# Side-chain changes in a nanobody against IF-3

The starting design is a 118-residue nanobody that sits against a largely helical surface of translation initiation factor IF-3 from Chlamydia trachomatis serovar D. Every structure and every shift in binding described here is computed, not measured.

Target sequence: MALNLRINRQIRAPRVRVIGSAGEQLGILSIKEALDLAKEANLDLVEVASNSEPPVCKIMDYGKYRYDVTKKEKDSKKAQHQVRIKEVKLKPNIDDNDFLTKAKQARAFIEKGNKVKVSCMFRGRELAYPEHGYKVIQRMCQGLEDIGFVESEPKLNGRSLICVIAPGTLKTKKK

Starting design: EVQLVESGGGLVQPGRSLTLSCAASGFTISRVFTGWYRQAPGKQRELVAAIFLSSKYYADSVKGRFTISRDNAKNSIYLQMNSLRPEDTALYYCAAFLAVGYRAYDYWGQGTQVTVSS

Structure prediction before any mutation:
Amino acid sequence: MALNLRINRQIRAPRVRVIGSAGEQLGILSIKEALDLAKEANLDLVEVASNSEPPVCKIMDYGKYRYDVTKKEKDSKKAQHQVRIKEVKLKPNIDDNDFLTKAKQARAFIEKGNKVKVSCMFRGRELAYPEHGYKVIQRMCQGLEDIGFVESEPKLNGRSLICVIAPGTLKTKKK
Amino acid sequence: EVQLVESGGGLVQPGRSLTLSCAASGFTISRVFTGWYRQAPGKQRELVAAIFLSSKYYADSVKGRFTISRDNAKNSIYLQMNSLRPEDTALYYCAAFLAVGYRAYDYWGQGTQVTVSS
Repeated sequence: MALNLRINRQIRAPRVRVIGSAGEQLGILSIKEALDLAKEANLDLVEVASNSEPPVCKIMDYGKYRYDVTKKEKDSKKAQHQVRIKEVKLKPNIDDNDFLTKAKQARAFIEKGNKVKVSCMFRGRELAYPEHGYKVIQRMCQGLEDIGFVESEPKLNGRSLICVIAPGTLKTKKK
Repeated sequence: EVQLVESGGGLVQPGRSLTLSCAASGFTISRVFTGWYRQAPGKQRELVAAIFLSSKYYADSVKGRFTISRDNAKNSIYLQMNSLRPEDTALYYCAAFLAVGYRAYDYWGQGTQVTVSS
């Protein structure tokens, strides 16, 4: 259903097919009879299918309908924004050239408005030397602090050290 | 100028406690990987405990006995060492890892000796 439907007195058709608030089929009624039914229910008469002959109207709370449609659109846009997370994978022993390549990738992602998941996987005996992973994560986080901030602090999950960098600067964050 | 100054080492009996302190200057310690390393004679240097943001690490040999902490107002880290054993005898170093413009810099203190013996 679209926004800005015709309601109540805005409906111009002299006869309409009416659907009750519980979905019951009330048949084809005059516009006067349909408006009276909506008024008796303390609801609106809403033209939901204007291209039908006769037009189809539903008795419902139009204010609630508009609120629900608007909220659904906001939630969809918010969810789409949150799924734009790019990943940059680092090794604990990454050399400087490879690190700078990964840093350039992460910077480009942040500049385009993406969040970046930075992950460092420990393999074999590397987990006995965790400082190497923390150091490369710190290099990435601090190298990007001009355009991003650490949204999720580094956490070891299994054999992976993972953090998330979001676009922008966190001016009010203490720590 | 980055400096790390350790203090609190000494000679103690087994089972006793010591607190090591490391005062940092030239950088703000709160967002920097910092930690305590130790090196016993004839052995390789090992990471004992570290702190980075909210994460802490402890070597298996010291878990439950040692506690690292950070005081941001004093720009310092500490190592509380309880239930000390002779095998904890080592030169203890404070270390900080700084990253500036993607370059990495390791800074070390001079070390403070901890000796655990009867």

Numbering is sequential along each chain and follows no antibody scheme. The binder's CDR1 meets target Glu131, Tyr134, Gln138 and Gln142, while CDR2 reaches the target loop at Glu153 and Pro154. CDR3 runs past target Lys135 and Arg139 to Phe99 and Leu100. Each design makes one change to the template, meaning the best binder so far.

## 1. Position 102

Q: Binder Tyr102 lies against target Phe99, Leu100, Ala103 and Gly143, with hydrogen bonds to Arg107, Arg139 and Gly143. What does changing tyrosine 102 to leucine do?

A: Computed binding goes down, so the template stays. Leucine keeps the packing and its backbone bond to target Arg139, but loses the other hydrogen bonds. That loss, or accompanying shifts elsewhere, may be costly in this template.

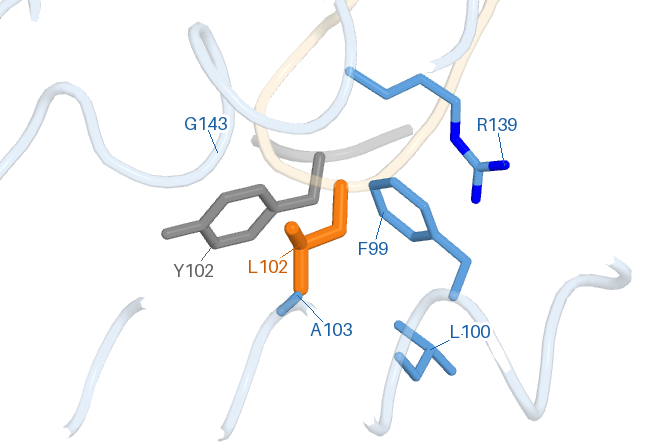
Tyrosine 102 (gray) to leucine (orange), with the old binder laid onto the new pose and target Phe99, Leu100, Ala103, Arg139 and Gly143 in blue. Each close-up shows one of several predicted models, with close polar atoms joined by dashes; the text counts only contacts that most of the models share.

## 2. Position 97

Q: Binder Phe97 rests on target Lys135, Gln138 and Arg139. How does phenylalanine 97 to aspartate fare?

A: The predicted effect is strongly negative, and phenylalanine stays. Aspartate forms a salt bridge with target Lys135 but stops packing against Gln138 and Arg139. The ion pair probably cannot repay the cost of partly burying a charge.

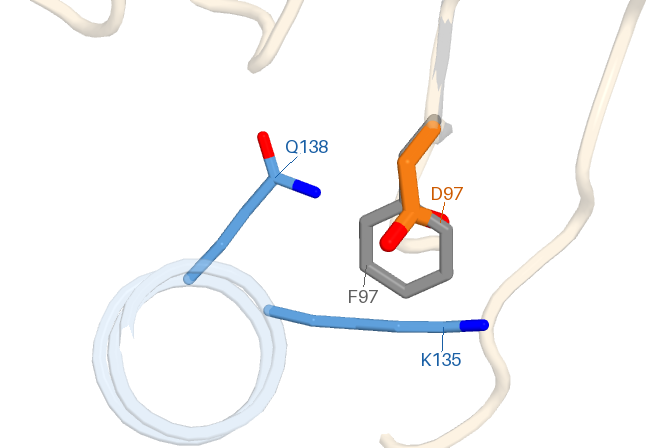
Phenylalanine 97 to aspartate, overlaid beside target Lys135 and Gln138.

## 3. Position 54

Q: Binder Ser54 hydrogen-bonds to target Glu153 through both backbone and side chain. What follows from serine 54 to histidine?

A: Computed binding holds about level, leaving the template unchanged. Histidine makes both bonds and also leans on Glu153, so the two residues seem to do much the same job.

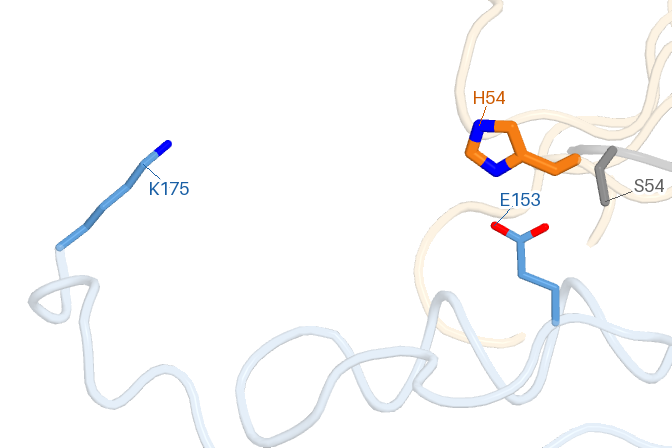
Serine 54 to histidine, with target Glu153 and Lys175.

## 4. Position 99

Q: Binder Ala99 touches target Arg139 and Gln142, and its backbone bonds to the latter. What about alanine 99 to valine?

A: Computed binding goes up, and this design becomes the template. Valine loses the backbone bond but extends the packing to target Gln138. Its branched side chain likely fills space that alanine leaves empty.

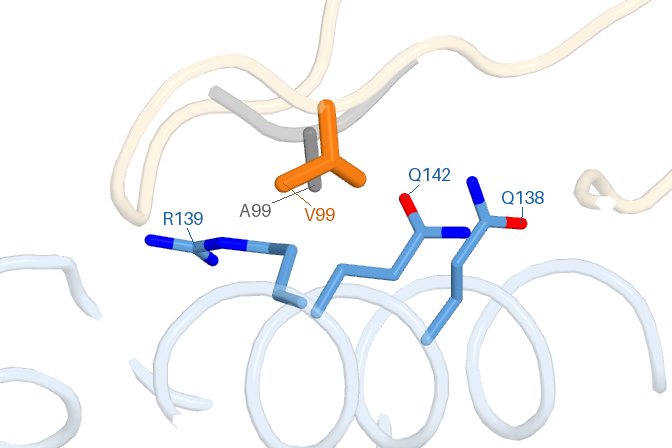
Alanine 99 to valine, with target Gln138, Arg139 and Gln142.

## 5. Position 57

Q: Binder Tyr57 sits against target Pro130. What is the effect of tyrosine 57 to methionine?

A: The predicted effect is positive, so Met57 joins Val99 in the template. Methionine contacts target Glu131 and Tyr134 instead, while binder Phe33 and Tyr37 pick up target Lys135. A slimmer side chain may let the binder settle better against the helix.

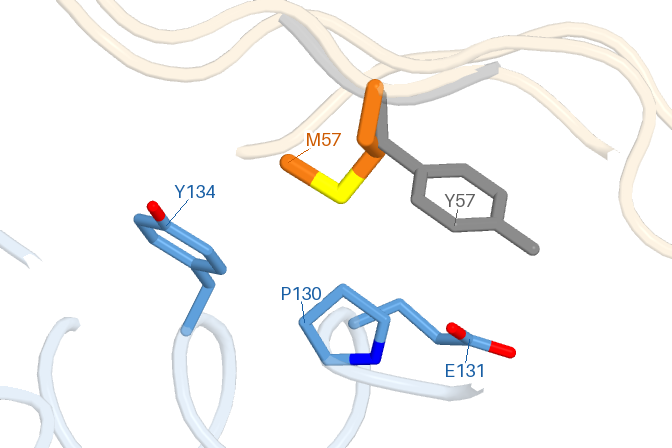
Tyrosine 57 to methionine, overlaid beside target Pro130, Glu131 and Tyr134.

## 6. Position 57

Q: With binder Met57 touching target Glu131 and Tyr134, what does methionine 57 to tryptophan do?

A: It sends computed binding down, and methionine stays. Like tyrosine, tryptophan rests only on target Pro130, and binder Phe33 and Tyr37 lose target Lys135. Bulky rings appear to suit this spot poorly.

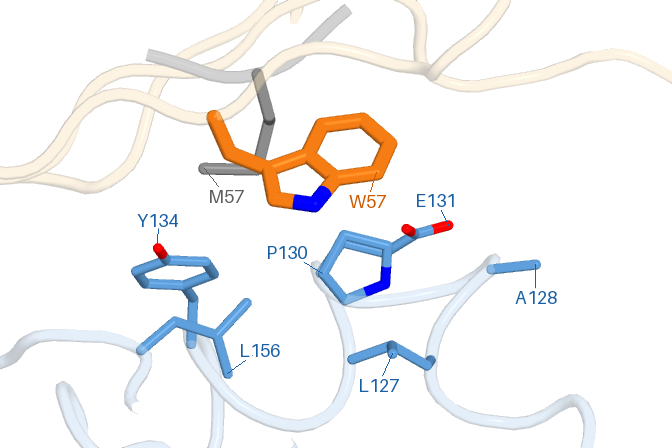
Methionine 57 to tryptophan, with target residues including Pro130, Glu131 and Tyr134.

## 7. Position 102

Q: Binder Tyr102 now touches target Leu144 as well as Phe99, Leu100, Ala103 and Gly143, and bonds to Arg107 and Arg139. How does tyrosine 102 to leucine fare in this template?

A: The predicted effect is roughly neutral, and tyrosine remains. Leucine gives up target Phe99, Leu144 and Arg107. The contacts do not clearly explain why it costs less than in design 1, but the surrounding template evidently matters.

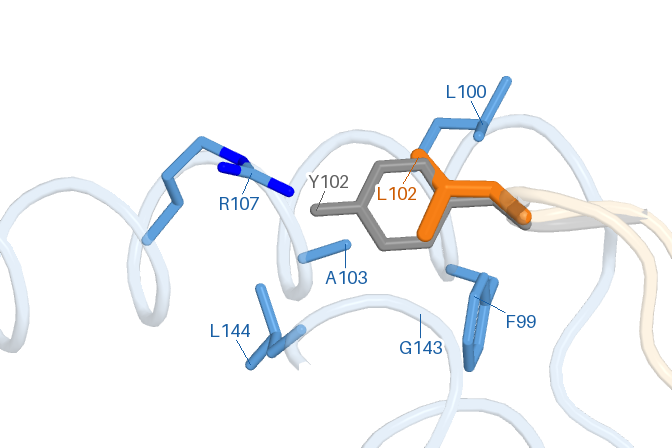
Tyrosine 102 to leucine, with target Phe99, Leu100, Ala103, Arg107, Gly143 and Leu144.

## 8. Position 57

Q: Binder Met57 still meets target Glu131 and Tyr134. What comes of methionine 57 to leucine?

A: Computed binding hardly moves, so the template stands. Leucine keeps both contacts and adds target Pro130, suggesting that another medium-sized nonpolar side chain serves equally well.

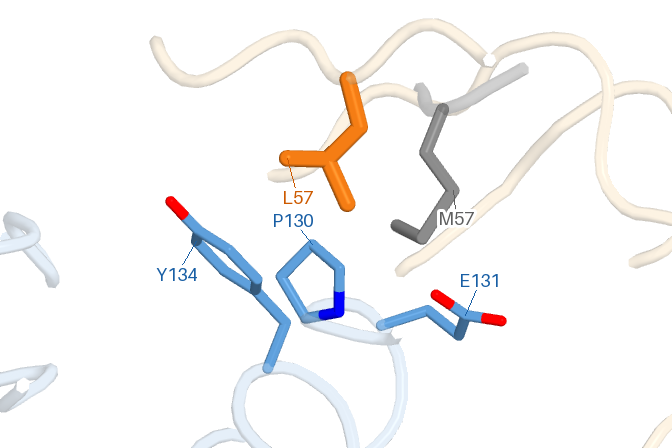
Methionine 57 to leucine, with target Pro130, Glu131 and Tyr134.

## 9. Position 53

Q: Binder Leu53 lies along target Glu153 and Pro154. What happens with leucine 53 to arginine?

A: The predicted effect is negative, and the change is dropped. Arginine adds a salt bridge to target Glu153 and reaches Val150, but binder Arg31 loses target Gln142 and Glu145, and binder Val32 loses target Gln138. The disturbance to CDR1 may outweigh the local gain.

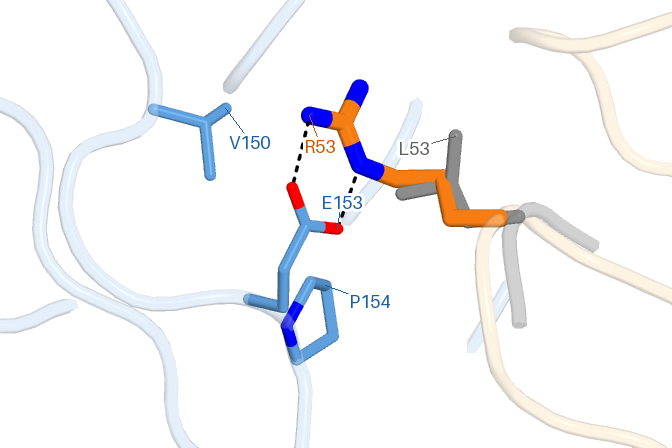
Leucine 53 to arginine, with target Val150, Glu153 and Pro154.

## 10. Position 97

Q: In this template, binder Phe97 touches target Lys135 and bonds to Gln138 through its backbone. What does phenylalanine 97 to asparagine do?

A: Computed binding is about the same, and phenylalanine is kept. Asparagine preserves both contacts and adds a side-chain hydrogen bond to target Gln138. This points to charge as aspartate's problem in design 2, although the templates differ.

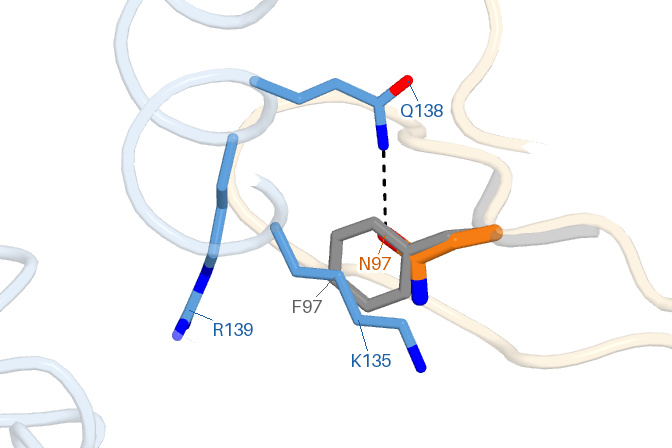
Phenylalanine 97 to asparagine, with target Lys135, Gln138 and Arg139.

## 11. Position 102

Q: Binder Tyr102 lays its ring on the nonpolar patch around target Leu100 and hydrogen-bonds to Arg107. What about tyrosine 102 to phenylalanine?

A: There is little predicted effect, so tyrosine stays. Phenylalanine loses the bond to target Arg107, keeps the packing and adds Met140. The hydroxyl seems dispensable in this template.

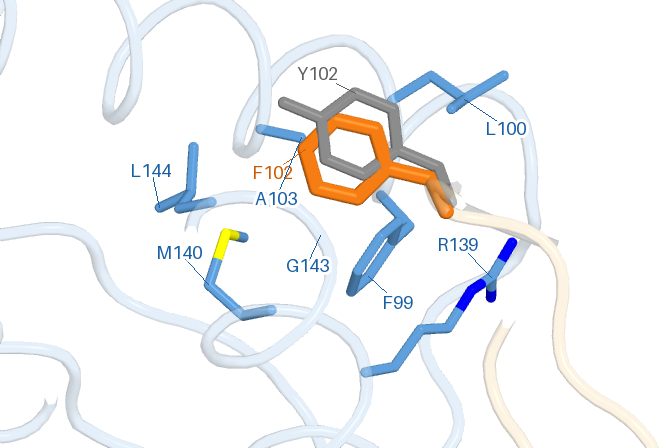
Tyrosine 102 to phenylalanine, with target residues including Phe99, Leu100, Met140 and Leu144.

## 12. Position 104

Q: Binder Ala104 rests against target Arg139. How does alanine 104 to glycine turn out?

A: Computed binding goes up slightly, and Gly104 enters the template. Glycine only grazes target Arg139, while binder Phe97 regains contact with it. Removing the methyl group may give CDR3 room to adjust.

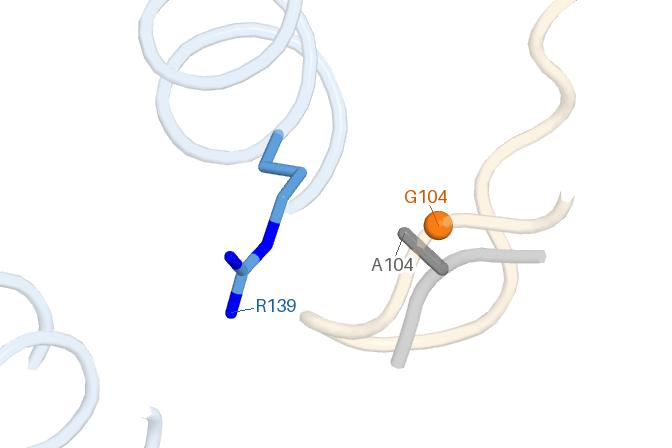
Alanine 104 to glycine, with target Arg139.

## 13. Position 99

Q: Binder Val99 sits among target Gln138, Arg139 and Gln142. What follows from valine 99 to tyrosine?

A: Computed binding goes down sharply, so valine stays. Tyrosine trades packing against target Gln142 for a backbone bond, and binder Arg31, Val32 and Phe97 lose target Glu145, Gln138 and Arg139, respectively. The ring is probably too large for a space that suits valine.

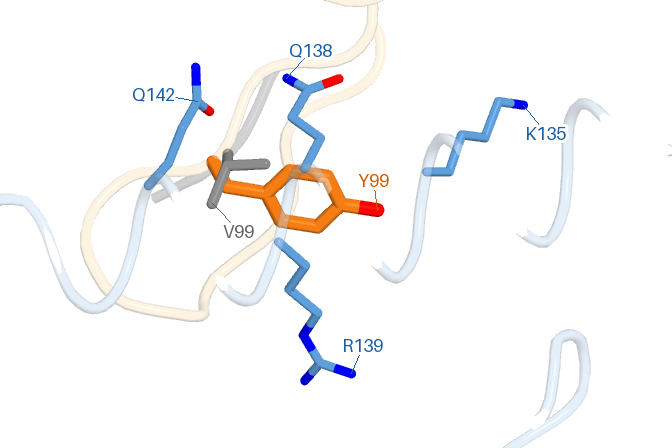
Valine 99 to tyrosine, with target Lys135, Gln138, Arg139 and Gln142.

## 14. Position 31

Q: Binder Arg31 makes a salt bridge with target Glu145 and a backbone bond to Gln142. What does arginine 31 to tyrosine do?

A: The predicted effect is close to nil, and the template holds. The backbone bond survives, the salt bridge goes, and new contacts appear elsewhere. Either the bridge contributes little or those contacts offset its loss.

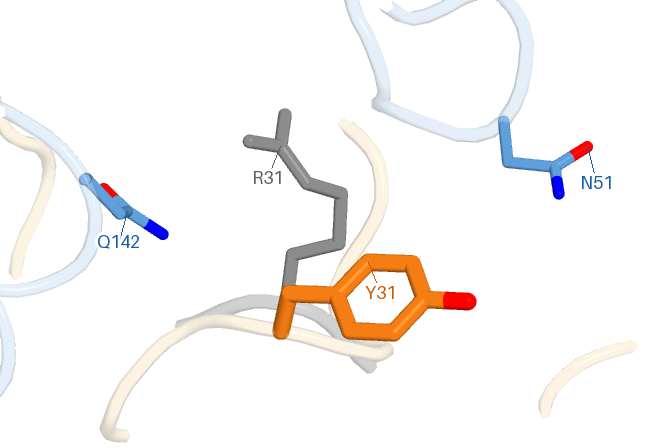
Arginine 31 to tyrosine, overlaid beside target Asn51 and Gln142.

## 15. Position 52

Q: Binder Phe52 contacts target Tyr134, Gln138 and Pro154. What comes of phenylalanine 52 to tyrosine?

A: Computed binding stays roughly flat, and the change is not kept. Tyrosine touches the same residues, so the shared ring likely does the work.

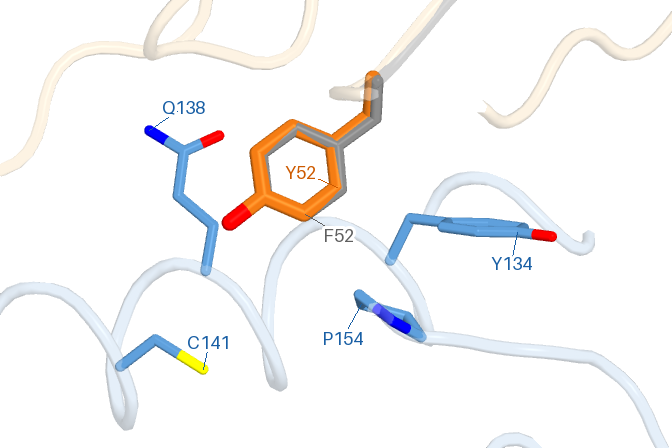
Phenylalanine 52 to tyrosine, with target Tyr134, Gln138, Cys141 and Pro154.

## 16. Position 57

Q: Binder Met57 now touches just target Tyr134. How does methionine 57 to valine fare?

A: The predicted effect is about neutral, leaving methionine in place. Valine keeps target Tyr134 and adds Pro130. Methionine, leucine and valine all reach Tyr134, which may be their advantage over the rings.

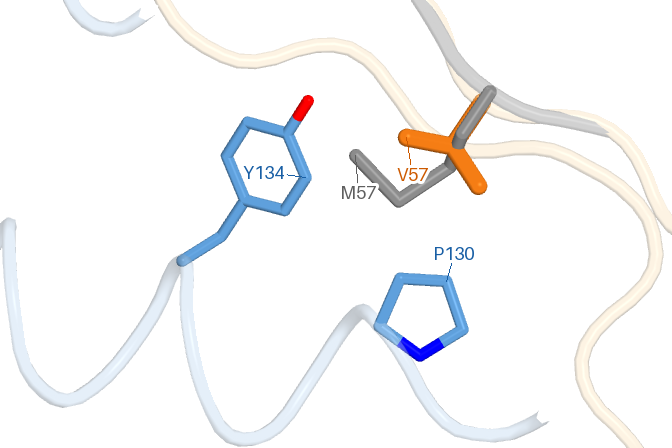
Methionine 57 to valine, overlaid beside target Pro130 and Tyr134.

## The resulting binder

Design 12 is the best overall. It combines alanine 99 to valine, tyrosine 57 to methionine and alanine 104 to glycine, and its computed binding is far above that of the start.

Final design: EVQLVESGGGLVQPGRSLTLSCAASGFTISRVFTGWYRQAPGKQRELVAAIFLSSKMYADSVKGRFTISRDNAKNSIYLQMNSLRPEDTALYYCAAFLVVGYRGYDYWGQGTQVTVSS

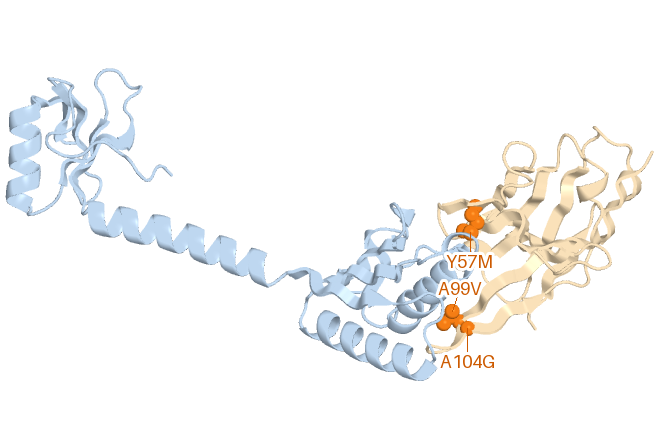
The whole final complex, with the target pale blue, the binder pale orange and the side chains that differ from the start as orange spheres.

## What this target wants

The modelled interface centres on the target helix from Pro130 to Leu144. Binder Phe33, Phe52, Phe97 and Val99 line it, Tyr102 covers the nonpolar patch around target Leu100, and binder residues 53 to 55 hold the loop at target Glu153 and Pro154. Binder Arg31, Arg103 and Asp106 pair with target Glu145, Asp96 and Lys135, respectively, though Arg31 is replaceable and the other two are untested.

On the binder, the predictions favor a compact branched side chain at 99, a nonaromatic hydrophobic one at 57 and, slightly, glycine at 104. They accept phenylalanine or asparagine at 97, serine or histidine at 54, and phenylalanine or tyrosine at 52 and 102. Tolerance for leucine at 102 depends on the template.

They disfavor large rings at 57 and 99, aspartate at 97 and arginine at 53. Both charged changes form a salt bridge and still lower computed binding, so a nearby opposite charge is not reason enough to replace a nonpolar residue that fits.